The target is a DUF5655 domain-containing protein from Eubacteriales.

Target sequence: MLDNMLDALKKTPELLTIYEKLKTTLQERYPATVIACQASQIAFVHDELPYLVVTLPHRKKAGQEPYLILSVFLSKRLDNSRFVQITEPYANVWLHHLFLHCVQDLDTDILQWIDLAYRENELTSIPKITHV

Starting minibinder sequence: MTKEEMYKIIDAVDMDEEAKEFLKDFIKKLINGEVKTTEENKKKLMRKAGLLFEDGAGRAYAMTLISLAEDDEELLEIIKDIVEELEEYLERQ

Backbone model:
């Protein structure tokens, strides 16, 4: 049976708490955001373009502390040690992945990166996430 | 979900025949150990799988999950998840 991402988060209350704080913060700042809850991710969308995706690790190891994965969509690469992985699937589409283990991890740096991603979708040079 | 079941769902997509053939061939090779989970291979896969979704959220789904895969077993499980989402997408059409 296929559950959605929110159902999966409810099984881990500490991660749900982090997600709810993130969601509330972004909805207050960016009321035009559309949230798409899919089976294994939650996408935050502005002007039909995702700027942030929330996922859970696909595997959990025994004893490992739980975490959320944030993926920030930017038009260029940002080099920062907070990003555990950075990939460029298409020209000028860069996915920056980072981990949140607690609400305090959602700090000013992360919020500034999300703000940049959100605002890039408003600009005339909005990153393309389809074909090139 | 079996390889044959995935192929059936992928074949039901009415767009980009090259992307469909790439994805099916990649699945076969991954199962047979003929392709490895490298950053280059993940990048190719993200591009092709993303073309099978008509909306930005679906394309982001494919790109995000594939980029996070660390080994062949995880990548195959992720591909199965993507194909399941594609099946739901087709049912909503």
């Amino acid at each position: 049976m296929l559950d959605n991402m929110l159902d999966a988060l409810k099984k881990t209350p500490e991660l749900l708490t982090i997600y709810e704080k993130l969601k509330t913060t972004l909805q207050e700042r960016y009321p035009a955001t559309v949230i798409a809850c899919q089976a294994s991710q939650i996408a935050f969308v502005h002007d039909e373009l995702p700027y942030l995706v929330v996922t859970l690790p696909h595997r959990k190891k025994a004893g490992q502390e739980p975490y959320l994965i944030l993926s920030v969509f930017l038009s260029k690469r940002l080099d920062n040690s907070r990003f555990v992985q950075i990939t460029e699937p298409y020209a000028n589409v860069w996915l920056h992945h980072l981990f949140l283990h607690c609400v305090q991890d959602l700090d000013t740096d992360i919020l500034q990166w999300i703000d940049l991603a959100y605002r890039e979708n408003e600009l005339t040079s909005i990153p393309k996430i389809t074909h090139v | 979900m079996t390889k044959e079941e995935m192929y059936k769902i992928i074949d039901a997509v009415d767009m980009d025949e090259e992307a469909k053939e790439f994805l099916k061939d990649f699945i076969k090779k991954l199962i047979n150990g003929e392709v490895k989970t490298t950053e280059e291979n993940k990048k190719k896969l993200m591009r092709k799988a993303g073309l099978l979704f008509e909306d930005g959220a679906g394309r982001a789904y494919a790109m995000t999950l594939i980029s996070l895969a660390e080994d062949d077993e995880e990548l195959l499980e992720i591909i199965k998840d993507i194909v399941e989402e594609l099946e739901e997408y087709l049912e909503r059409q």

All structures and binding effects here are model predictions, not experimental measurements.

Q: In the starting design, our first baseline, binder residue I78 rests against the target's H58. What follows from I to E at position 78?

A: Predicted affinity falls sharply, and the variant has no reliable pose. A charged carboxylate probably replaces the nonpolar surface against the histidine ring poorly.

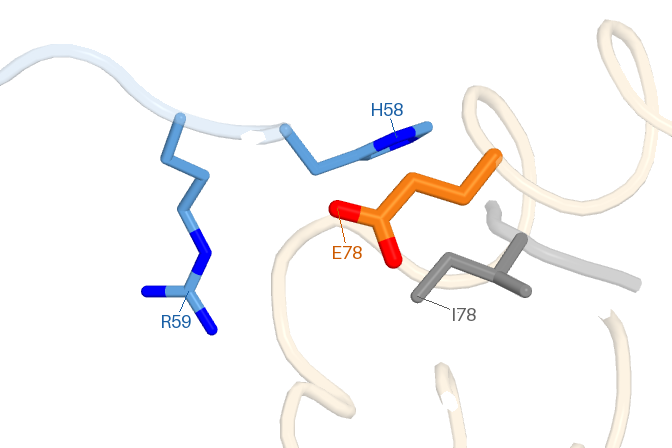
I to E at position 78 (old side chain gray, new orange), overlaid on the baseline pose near target H58 and R59 (blue). Throughout, dashed lines are the polar contacts of just the one model drawn; some don't hold up in repeat predictions, and the text doesn't count them.

Q: The binder's Y61 lies against target Q38, S40 and Q41 and hydrogen-bonds to S40, including its backbone. What about Y to K at position 61?

A: This is expected to reduce affinity. Lysine touches only Q41, and although binder A57 gains a hydrogen bond there, binder E85 loses one to target Q38. A flexible chain seems to cover this loop less well than tyrosine.

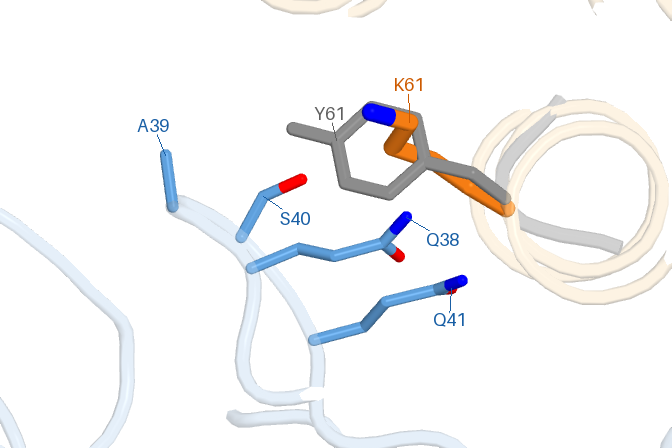
Y to K at position 61, beside target Q38, S40 and Q41.

Q: Binder D71 forms a salt bridge with target R59, and binder E74 leans on target H58 and R59. Suppose we make D to Q at position 71 and E to Q at position 74?

A: The variant underperforms badly in silico and finds no dependable placement. Removing both negative charges near the arginine may be responsible, though their effects cannot be separated.

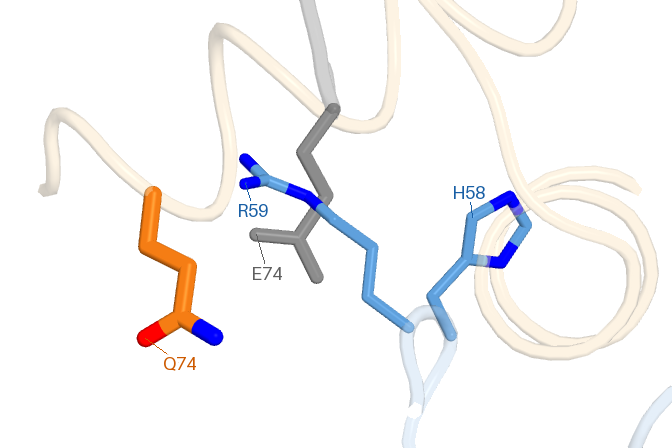
E to Q at position 74, overlaid on the baseline pose near target H58 and R59.

Q: Binder Y61 hydrogen-bonds to target S40, while binder D81 only grazes target S40 and H58. How do Y to F at position 61 and D to S at position 81 fare?

A: Together they are predicted to be harmful. F61 still meets S40 and Q41, and its backbone bonds to Q41, but the S40 hydrogen bonds vanish. Binder K43 also loses target E88 and P89. The missing hydroxyl is a plausible cause, though S81 may contribute.

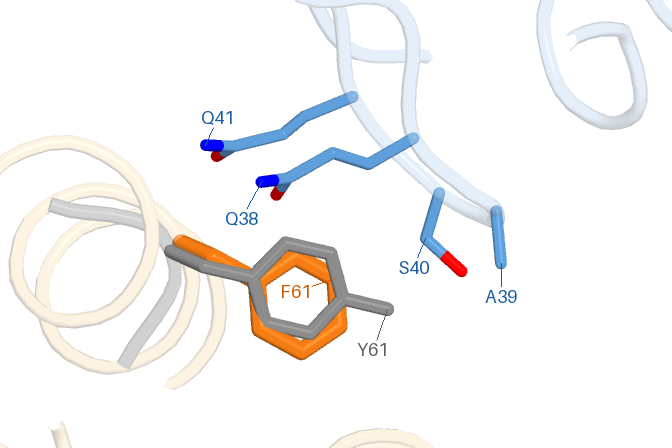
Y to F at position 61, beside target Q38, S40 and Q41.

Q: The binder's M63, in helix 4, sits against target P89 and Y90. What does M to Y at position 63 do?

A: Predicted affinity rises greatly, and this becomes the baseline. Y63 rests on P89 without adding contacts. Aromatic rings often stack well on proline, so a better fit may explain the gain.

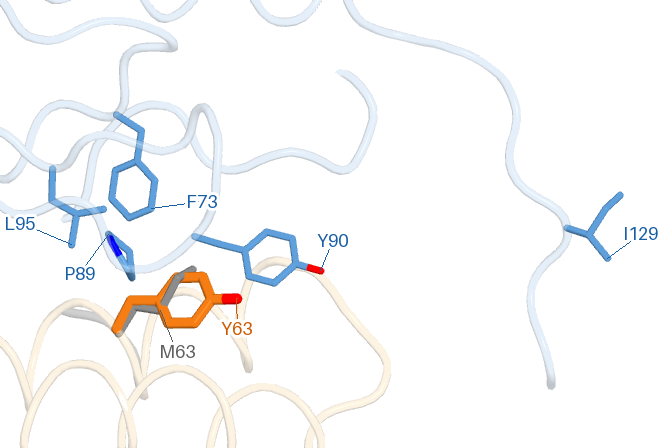
M to Y at position 63, with target F73, P89, Y90 and L95.

Q: With binder Y61 on the target's S40 loop and binder D71 paired with target R59, what comes of Y to N at position 61 plus D to Y at position 71?

A: A steep loss of affinity is expected, and no convincing pose emerges. The ring at 61 and the charge at 71 go together, so either could be responsible.

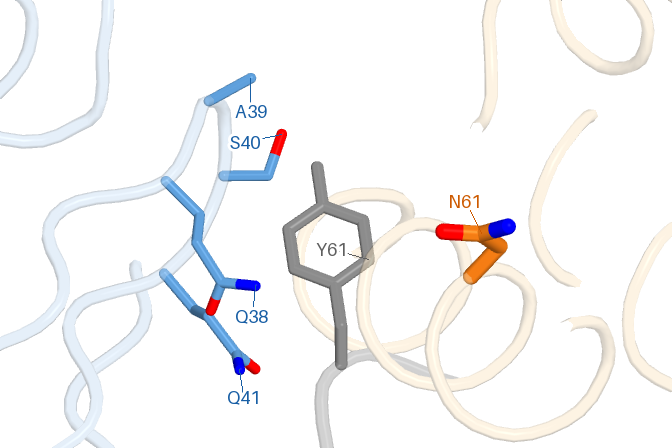
Y to N at position 61, overlaid on the baseline pose near target Q38, S40 and Q41.

Q: Binder G56 brushes target E48 and P50, and binder Y63 covers target P89. What if we combine G to A at position 56 with Y to H at position 63?

A: The pair is predicted to be very harmful. A56 reaches target L49, and H63 touches P89 and hydrogen-bonds to Y90, but binder M46 leaves target T87 and binder E85 loses its bond to Q38. The added methyl may shift the helix, or the smaller, more polar ring may suit proline less.

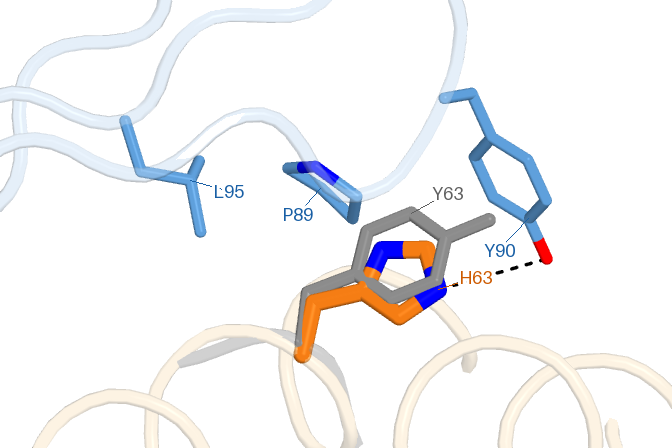
Y to H at position 63, with target P89, Y90 and L95.

Q: Binder A57 bonds through its backbone to target Q38. Binder S67 touches target T87 and hydrogen-bonds to Q85 and H97. What about A to D at position 57 with S to E at position 67?

A: Predicted affinity plunges, leaving no trustworthy pose. Glutamate may be too large for the serine's niche, or aspartate may be poorly accommodated at 57.

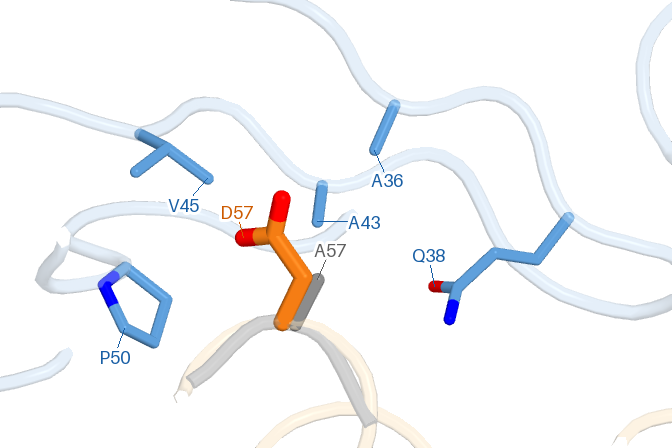
A to D at position 57, overlaid on the baseline pose near target A36, Q38 and V45.

Q: Binder E84, in helix 5, has no lasting contact with the target. Does E to V at position 84 matter?

A: It is expected to reduce affinity substantially. Valine makes no lasting contact either, so the interface offers no explanation. Its low helix propensity might unsettle the binder.

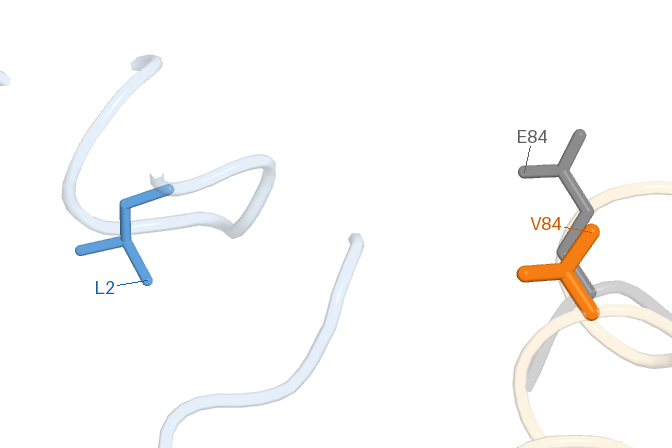
E to V at position 84, with target L2.

Q: Binder K42 skims target Q85, while binder E85 touches and hydrogen-bonds to target Q38. How does K to H at position 42 with E to Y at position 85 compare?

A: It underperforms in silico. Y85 keeps both interactions with Q38, but H42 has no stable partner and binder M46 slips off target T87. Helix 3 may sit less well, though neither substitution is tested alone.

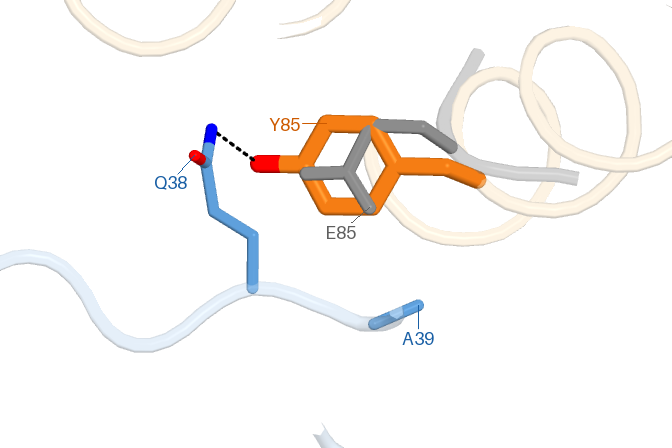
E to Y at position 85, beside target Q38 and A39.

Q: Binder D71 pairs with target R59, and binder E85 with target Q38. What happens with D to K at position 71 and E to Y at position 85?

A: Predicted affinity falls a long way, and the pose becomes uncertain. Lysine would face a like charge in R59, a likely penalty on top of any from Y85.

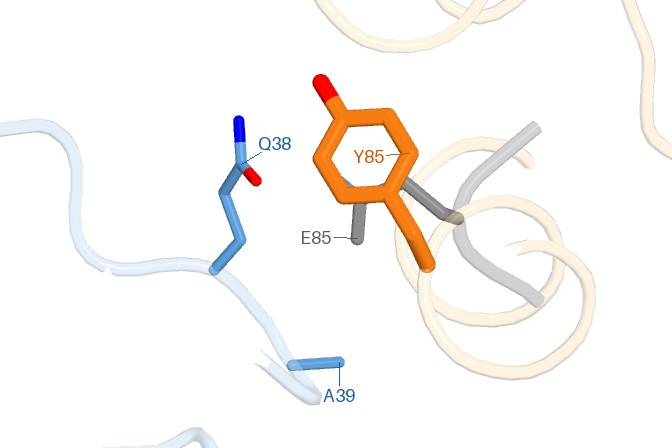
E to Y at position 85, with target Q38 and A39.

Q: Binder E54 has no regular target partner, whereas binder E85 reaches target Q38. What do E to D at position 54 and E to D at position 85 bring?

A: They are predicted to be strongly harmful. D85 touches target A39 instead of Q38, and binder Y61 loses its bond to the S40 backbone. Aspartate may be too short at 85, although a cost from D54 is possible too.

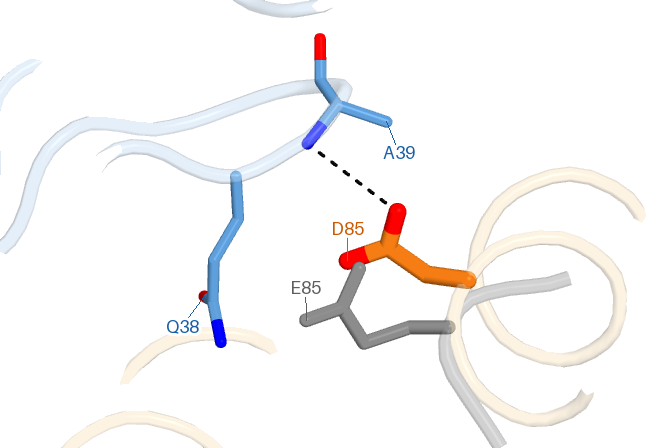
E to D at position 85, beside target Q38 and A39.

Q: Binder D71 sits in a loop, salt-bridged to target R59. What about D to L at position 71 alone?

A: Predicted affinity drops heavily, with no credible pose. A hydrophobic side chain probably suits this polar spot poorly, whether because of the arginine or the shape of the binder's loop.

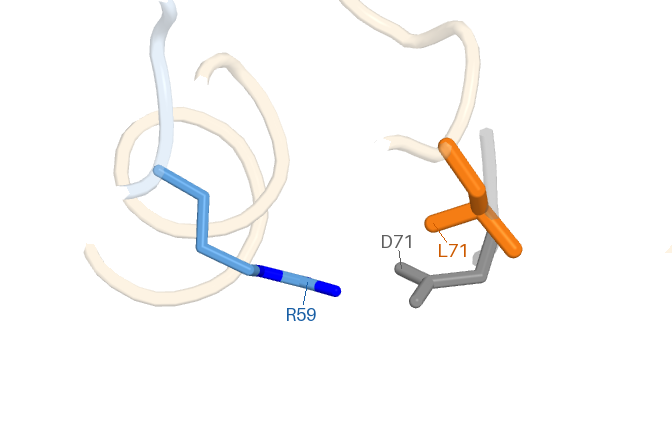
D to L at position 71, overlaid on the baseline pose near target R59.

Q: Binder M15 makes no sustained target contact, and the backbone of binder A57 bonds to target Q38. What results from M to R at position 15 with A to E at position 57?

A: The pair is expected to enhance affinity and joins Y63 in the baseline. E57 lies against target A36 and V45, perhaps using its methylene groups to cover these nonpolar residues. R15 has no steady partner, but an indirect contribution remains possible.

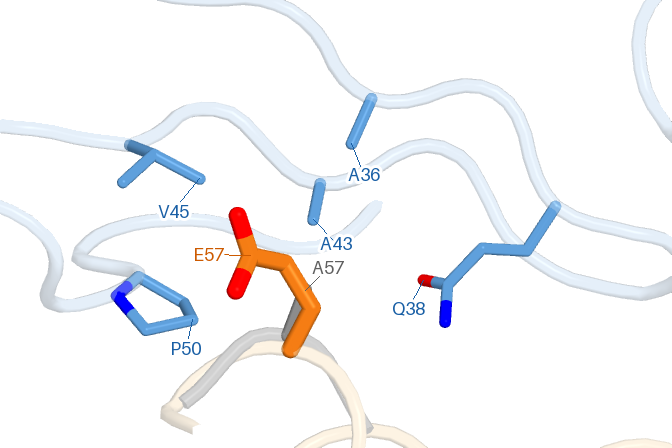
A to E at position 57, with target A36, Q38 and V45.

Q: Binder R47 bonds to the backbone of target P89 and rests on Y90, while binder D71 pairs with target R59. What of R to H at position 47 and D to N at position 71?

A: The combination is predicted to be harmless, with no real gain, so the baseline stays. H47 keeps the Y90 contact, but the P89 bond and the salt bridge disappear. That bridge thus looks dispensable here, perhaps because asparagine preserves aspartate's size and polarity.

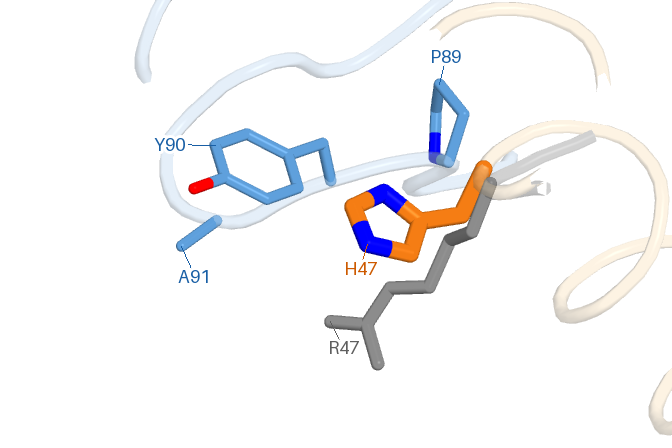
R to H at position 47, beside target P89 and Y90.

Q: Binder E77 touches and hydrogen-bonds to target H58. What does E to F at position 77 change?

A: Predicted affinity holds about level, and the substitution is not kept. F77 lies on H58 without the hydrogen bond, and binder K43 loses its salt bridge to target E88. Contact between the rings may offset those losses.

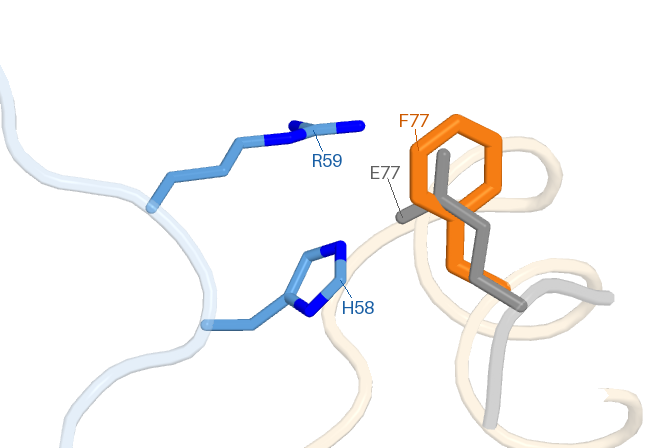
E to F at position 77, beside target H58 and R59.

Q: Binder E57 covers target A36 and V45, and binder D71 faces target R59. How about E to Q at position 57 with D to R at position 71?

A: The variant underperforms severely in silico and cannot be placed reliably. Repulsion between the arginines is a reasonable suspect, but the effect of Q57 is unresolved.

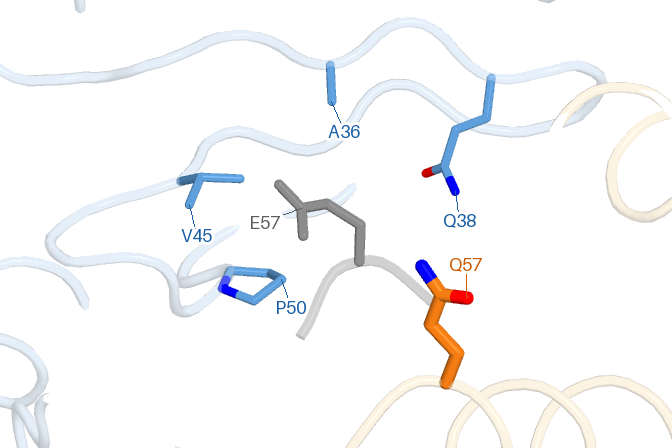
E to Q at position 57, overlaid on the baseline pose near target A36, Q38 and V45.

The best design carries M to R at position 15, A to E at position 57 and M to Y at position 63. It far outperforms the start in silico and has a confidently modelled interface.

Final sequence: MTKEEMYKIIDAVDRDEEAKEFLKDFIKKLINGEVKTTEENKKKLMRKAGLLFEDGEGRAYAYTLISLAEDDEELLEIIKDIVEELEEYLERQ

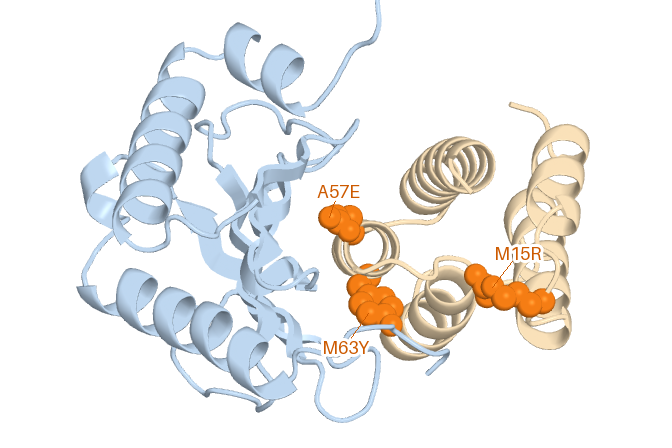
The final complex, with the target pale blue, the binder pale orange and the substituted side chains as orange spheres.

The predictions favor a binder centered on helix 4, with tyrosine at 63 against target P89 and L95, and tyrosine at 61 hydrogen-bonding to target S40. Binder A60, T64 and L68 supply nonpolar contact with target P50, F73, V53 and I69, although they go untested. Glutamate at 57 is favored alongside R15, and the small serine at 67 appears worth keeping.

Near target H58 and R59, the predictions favor isoleucine over glutamate at binder position 78 and a compact polar residue, aspartate or asparagine, at 71. Position 77 accepts glutamate or phenylalanine. At 85, glutamate reaching target Q38 fares best among the variants tried. Bulky or positive residues at 71 look best avoided, as does valine at 84, even though that position makes no steady contact with the target.